The target is a cupin type-2 domain-containing protein from Chloroflexota, possibly just one domain of it.

Target sequence: MTILNKKDPEILGPGVERHEIVSGDTGADSLSVAEVNVDSDSTVPTHLHPTEEAMVITEGQLEAVIGDQVVSVSAGQTVYAPAGVKHGFKNISGSKASILAIFPTGKVERTLVD

Its site took in the stretch from I11 to E17, which turns at P14 and G15, and a second stretch including D39, D41, T43, V44, P45 and H47. K90, I92 and R110 to L112 lay alongside.

The starting design was an 87-residue helical minibinder: SRNEELTAELDKFALEAAKEYSGVTDEKELRKLIKEKYFDDYLELYGLDPDEMSDQELEWYLENFLDFMVRRALKHRKARAAAKAKQ

This is the structural model for those sequences.
Amino acid sequence: MTILNKKDPEILGPGVERHEIVSGDTGADSLSVAEVNVDSDSTVPTHLHPTEEAMVITEGQLEAVIGDQVVSVSAGQTVYAPAGVKHGFKNISGSKASILAIFPTGKVERTLVD
Amino acid sequence: SRNEELTAELDKFALEAAKEYSGVTDEKELRKLIKEKYFDDYLELYGLDPDEMSDQELEWYLENFLDFMVRRALKHRKARAAAKAKQ
């Protein structure tokens, strides 16, 4: 399989949708790619992974938590989380935001943190 | 979309919470009250069965829900106050 389209969305809570594109289910050994859409007033809870993650902001603006820092990020910027570093997003901008999430694993695992 | 329809229904609960809990200024207390009153309704609305979910799955959906509800309730509170000031 060489041409992939994003799958129908998985609803991850109010205003948060995840479209899988690349994963173990599409035959990837060490790669996951998903589009995460975050509507206004919606939140991606703070969590961490056993792997690193790159989160490319493709649309809109988000308040990001990365480790102990809170920062505004917008389209064209990338949030990088090393393995075990907590991160999350809040959309307080008034418009939709989108993230392209990239992992070096075909199976993504999450652990919620305070 | 379905997600937009679901969030519109939750926003009705958030407006209710804004009215009922209008005097609650502590966000931790507001989260607690919203959870106690609306979390089961949220699970039912979204078709989520807590008996089929891990504790971590429930925590994920709880945190999304609480942040959304509190943010919307506070926005409704502000809009209601602004409307009163114009009268």

All structures and binding outcomes here were computed from models of the complex, and none was measured. Each design was built on, and compared with, the best so far, called the reference. Replacements were always in the binder, and the residues they contacted belong to the target.

The first design combined Y46L and D67E. The binder's Y46 had rested on the target's I11 and P14, and D67 had hydrogen-bonded to T43. The pair was predicted to be unfavorable for binding. E67 kept that bond, but L46 reached only I11. Losing an aromatic ring against the proline may have been the cost, and the starting design remained the reference.

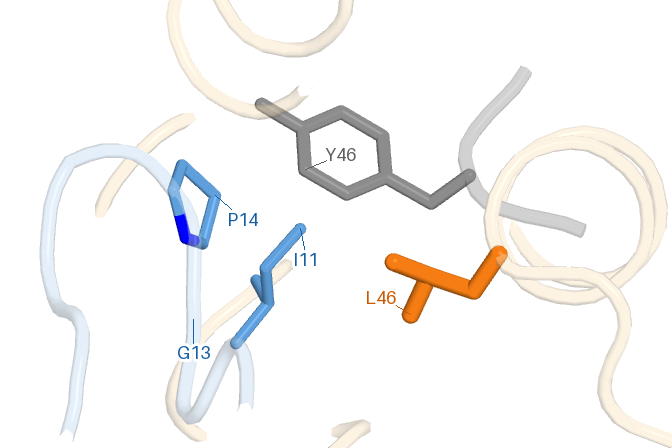
Y46L beside the target's I11, G13 and P14, with the old side chain gray, the new one orange and target residues blue. Throughout, dashed lines are the polar contacts of just the one model drawn; the text counts only contacts that most of the models share.

Next came N3S and Y61H. N3 had touched the target's I11 and hydrogen-bonded to E17 and the G15 backbone, while Y61 had bonded to the I11 backbone and lain against L12 and G13. For binding to the target, the pair was predicted to be beneficial. S3 bonded to D39 instead, and H61 kept the backbone bond while packing against I11 and L12. Smaller polar side chains may have fitted this edge more easily, though neither replacement was tested alone. This design became the reference.

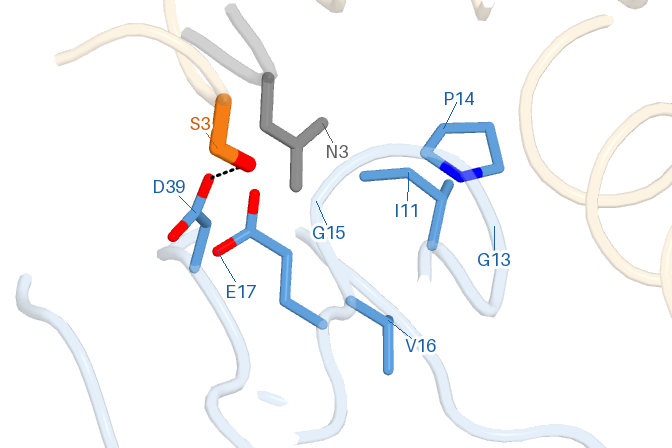
N3S near the target's I11, G15, E17 and D39.

H61Y restored the tyrosine, together with E63F. H61 had contacted the target's I11 and L12, and E63 had lain against P45 and L112. In the model, the change hurt binding badly. Y61 touched only L12, and F63 had the same partners as the glutamate. The added bulk may have shifted the helix, since the binder's W60 and D67 also lost packing.

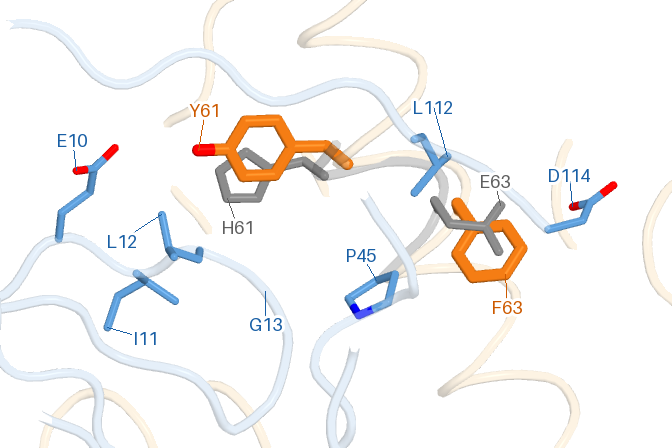
H61Y and E63F with the target's I11, L12, P45 and L112.

Another design paired F68L with R71K. F68 had sat on the target's P14, and R71 had engaged D41 through both a salt bridge and a backbone hydrogen bond. These replacements made predicted binding much weaker. L68 still met P14 and K71 kept the salt bridge, but the backbone bond disappeared. Lysine lacks arginine's broad array of hydrogen-bond donors, and leucine offers proline no flat face, so either could have contributed.

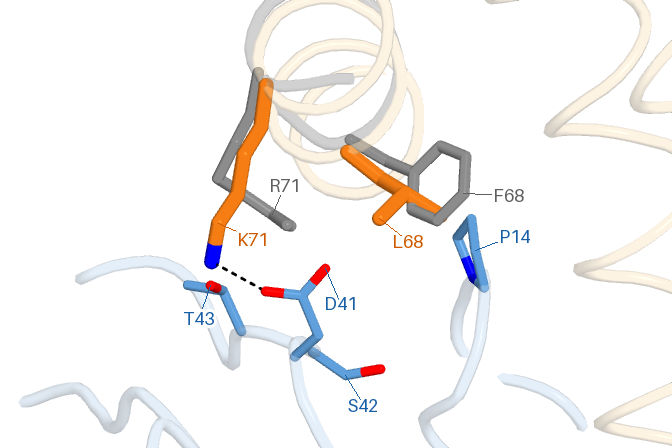
R71K and F68L near the target's P14, D41 and T43.

T7D and R72L replaced a threonine that touched the target's P14 and an arginine that formed a salt bridge with D41. The combination was computed to be highly unfavorable for binding. D7 gained a bond to the G15 backbone but sat close to the like-charged D39, and L72 made no lasting contact. Adding negative charge and removing positive charge probably suited this acidic patch poorly.

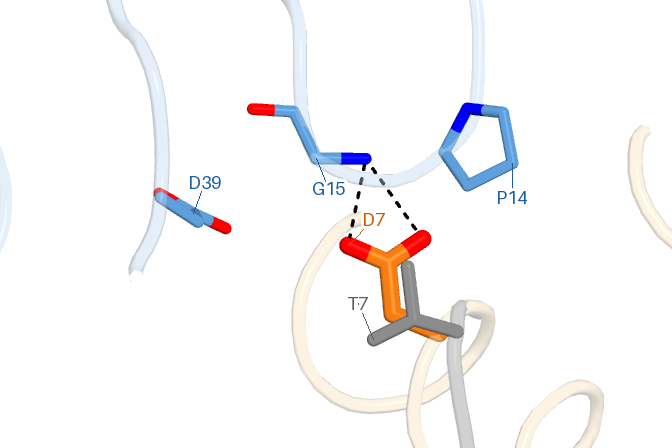
T7D beside the target's P14, G15 and D39.

H61F was tried with R72K. H61 had hydrogen-bonded to the target's I11 backbone, and R72 had paired with D41. For modelled binding, these replacements were strongly detrimental. F61 packed along I11, L12 and G13 without the hydrogen bond, while K72 preserved the salt bridge. Position 61 may prefer a side chain with polar groups, but such modest contact changes did not fully explain so large a drop.

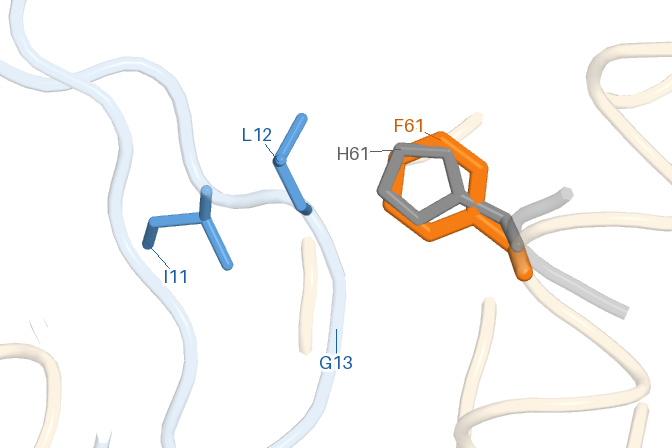
H61F against the target's I11, L12 and G13.

S3N brought back the asparagine, alongside Y42F. S3 had bonded to the target's D39, and the binder's Y42 had packed against P14. The change was predicted to hurt binding greatly. N3 returned to I11, G15 and E17, and F42 stayed on P14, but the binder's H61 lost I11 and T7 lost P14. Either the larger residue at position 3 or the missing hydroxyl at 42 may have disturbed the neighboring side chains.

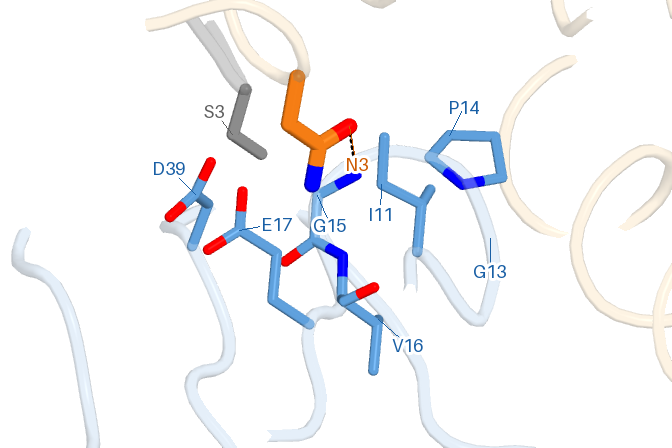
S3N near the target's I11, G15, E17 and D39.

T7W and R71Q altered the threonine on the target's P14 and an arginine bound to D41. Together they made computed binding far weaker. W7 left P14 to hydrogen-bond with the target's S42 and S40 backbone. Q71 kept the bond to the D41 backbone but, being uncharged, lost the salt bridge. That loss and the bulk of tryptophan were both plausible causes.

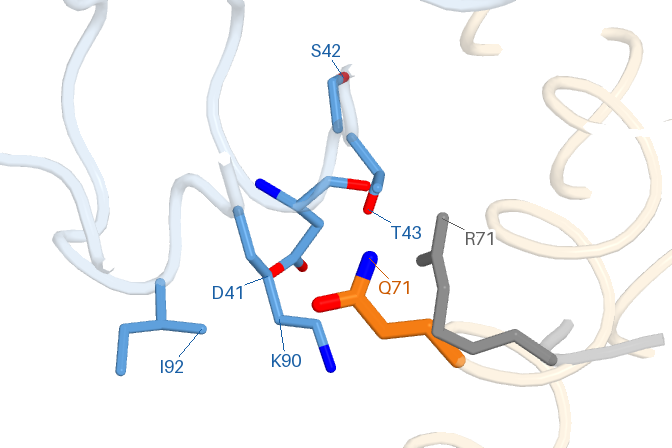
R71Q among the target's D41, S42, T43, K90 and I92.

F68Y was combined with R72T. F68 had covered the target's P14, and R72 had formed a salt bridge with D41. The pair was unfavorable for predicted binding. Y68 stayed on the proline, whereas T72 made no persistent contact with the target. The missing salt bridge seemed the likelier cause.

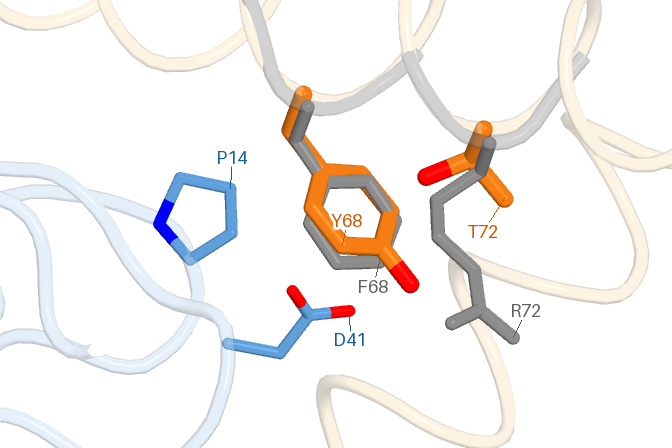
F68Y and R72T with the target's P14 and D41.

L10E and E63D changed a leucine on the target's P14 and a glutamate lying across P45 and L112. For binding to the target, they were predicted to be severely detrimental. The binder could not be placed reliably, so no new contacts could be read. A charge in the nonpolar cluster around P14 would probably be costly, and aspartate offers less reach and helix stability than glutamate.

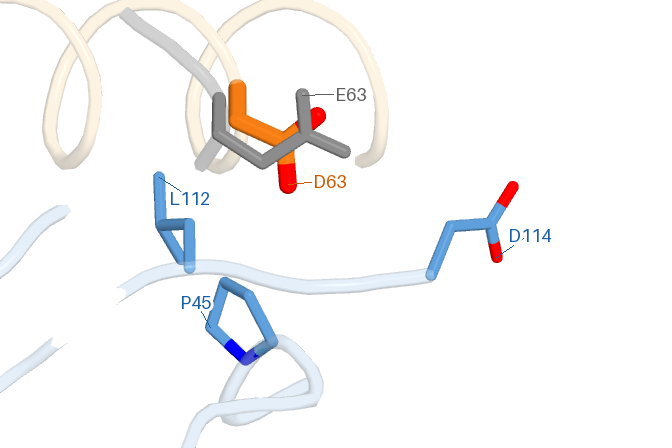
E63D in relation to the target's P45, L112 and D114.

S3Q and E4R lay near the binder's N-terminus, where S3 had bonded to the target's D39 and E4 had only grazed it. The change hurt binding in the prediction. Q3 bonded to the backbone of G15 and V16 instead, and R4 found no steady partner despite the nearby acid. As with asparagine, a longer amide at position 3 may have fitted less well than serine.

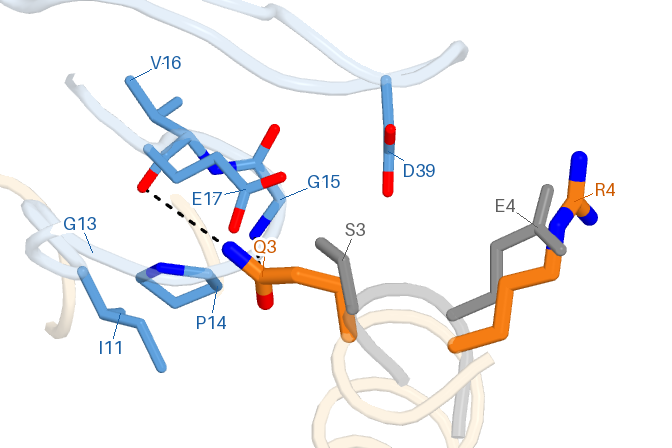
S3Q and E4R near the target's G15, V16, E17 and D39.

T7A and N64G both shortened side chains. T7 had touched the target's P14, while N64 had bonded to the L12 backbone and packed against G13 and P45. The pair made predicted binding stronger. A7 and G64 hardly touched the target, and the binder's S3 and H61 lost their hydrogen bonds, but F68 and R71 gained packing against D41. Removing bulk may have let the helices settle more comfortably, outweighing glycine's usual cost in a helix. Both replacements were carried into the new reference.

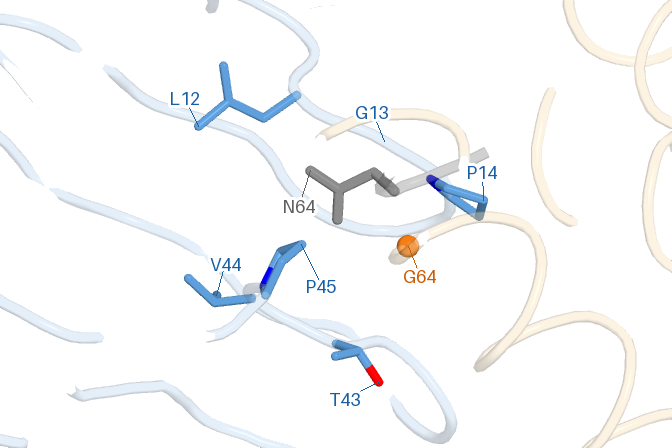
N64G facing the target's L12, G13, P14, T43 and P45.

H61R was then paired with F68Y. In the reference, H61 lay on the target's L12, and F68 on P14 and D41. The pair was predicted to be about neutral for binding. R61 bonded to the backbone of I11 and L12, and Y68 kept the phenylalanine's partners. The binder's W60, however, lost V44, H47 and its bond to L12, so gains and losses may have cancelled. The reference was kept.

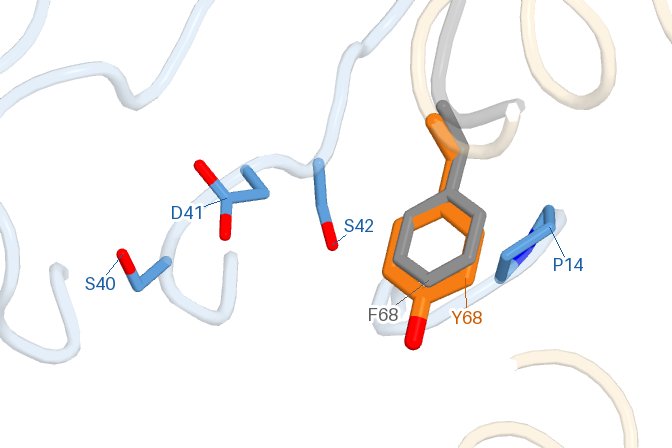
F68Y beside the target's P14, S40, D41 and S42.

L10I came with W60I. L10 had touched the target's P14, and W60 had bonded to the L12 backbone while packing among L12, V44, P45, H47, R110 and L112. For computed binding, the pair was detrimental. I10 still met P14, but I60 reached only L112. Isoleucine was probably too small for the space the indole had filled, and its side chain cannot donate a hydrogen bond.

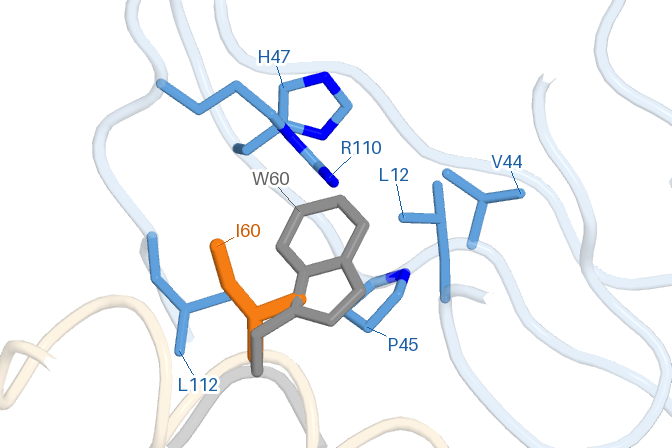
W60I among the target's L12, V44, P45, H47, R110 and L112.

G64R was tried with F68L. G64 had just brushed the target's P14, T43 and P45, and F68 had packed against P14 and D41. The change was predicted to hurt binding severely, and the model gave no trustworthy placement for the binder. Arginine may have been too large for the gap at position 64, although F68L had already appeared in another design with a large predicted loss.

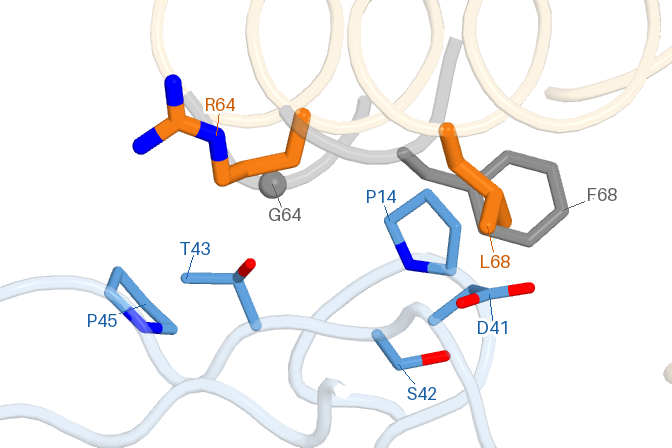
F68L and G64R in relation to the target's P14, D41, T43 and P45.

Y42A and F68L removed aromatic rings that had both rested on the target's P14, with F68 also touching D41. They made modelled binding much weaker. A42 no longer held any contact, L68 kept both partners, and the binder's W60 and H61 lost their packing on L12. Thinning the aromatic cover over the proline probably loosened the adjoining interface.

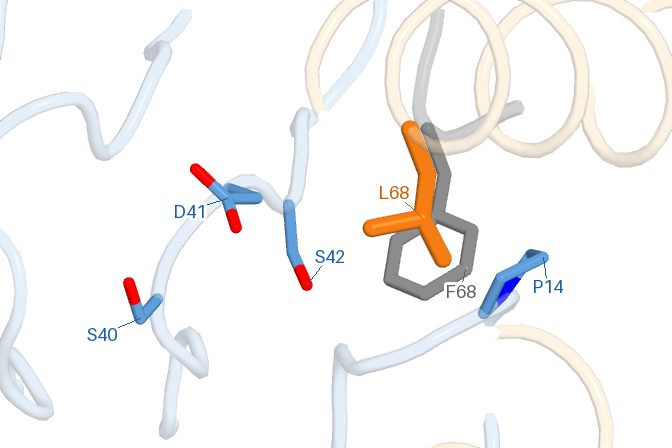
F68L near the target's P14, S40, D41 and S42.

The best design overall carried N3S, T7A, Y61H and N64G. It was predicted to bind far better than the start, and its interface was modelled with confidence.

Final sequence: SRSEELAAELDKFALEAAKEYSGVTDEKELRKLIKEKYFDDYLELYGLDPDEMSDQELEWHLEGFLDFMVRRALKHRKARAAAKAKQ

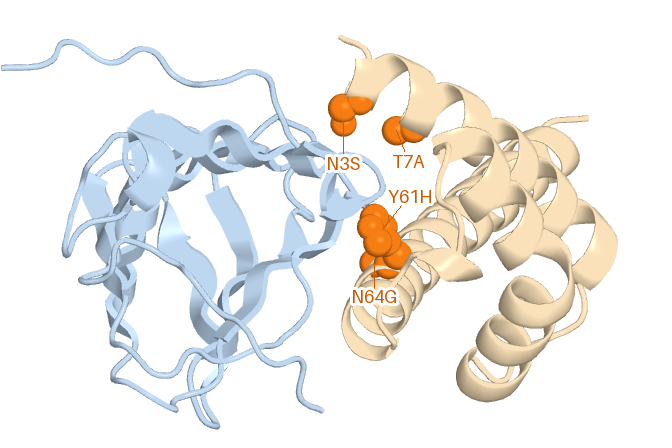
The final complex, with the target pale blue, the binder pale orange and side chains that differ from the start as orange spheres.

Because replacements came in pairs, preferences at single positions remained inferences. The predictions favored enclosing the target's P14 with the binder's L10 and aromatic rings at 42, 46 and 68, where tyrosine appeared tolerable in place of F68. They favored tryptophan at 60 for the pocket between the target's L12, P45 and L112, with E63 beside it on P45 and D67 on T43. The target's D41 was best met by the binder's R71 and R72, with K75 supplying a further salt bridge. Small residues were favored at binder positions 3, 7 and 64, and histidine, or possibly arginine, at 61.

The predictions argued against bulk at 7 or 64, acidic replacements at 7 or 10, leucine at 68, phenylalanine at 61 or 63, and giving up either arginine at the target's D41. Extra hydrogen bonds were no guarantee of better predicted binding, and the best design had shed several that the start possessed.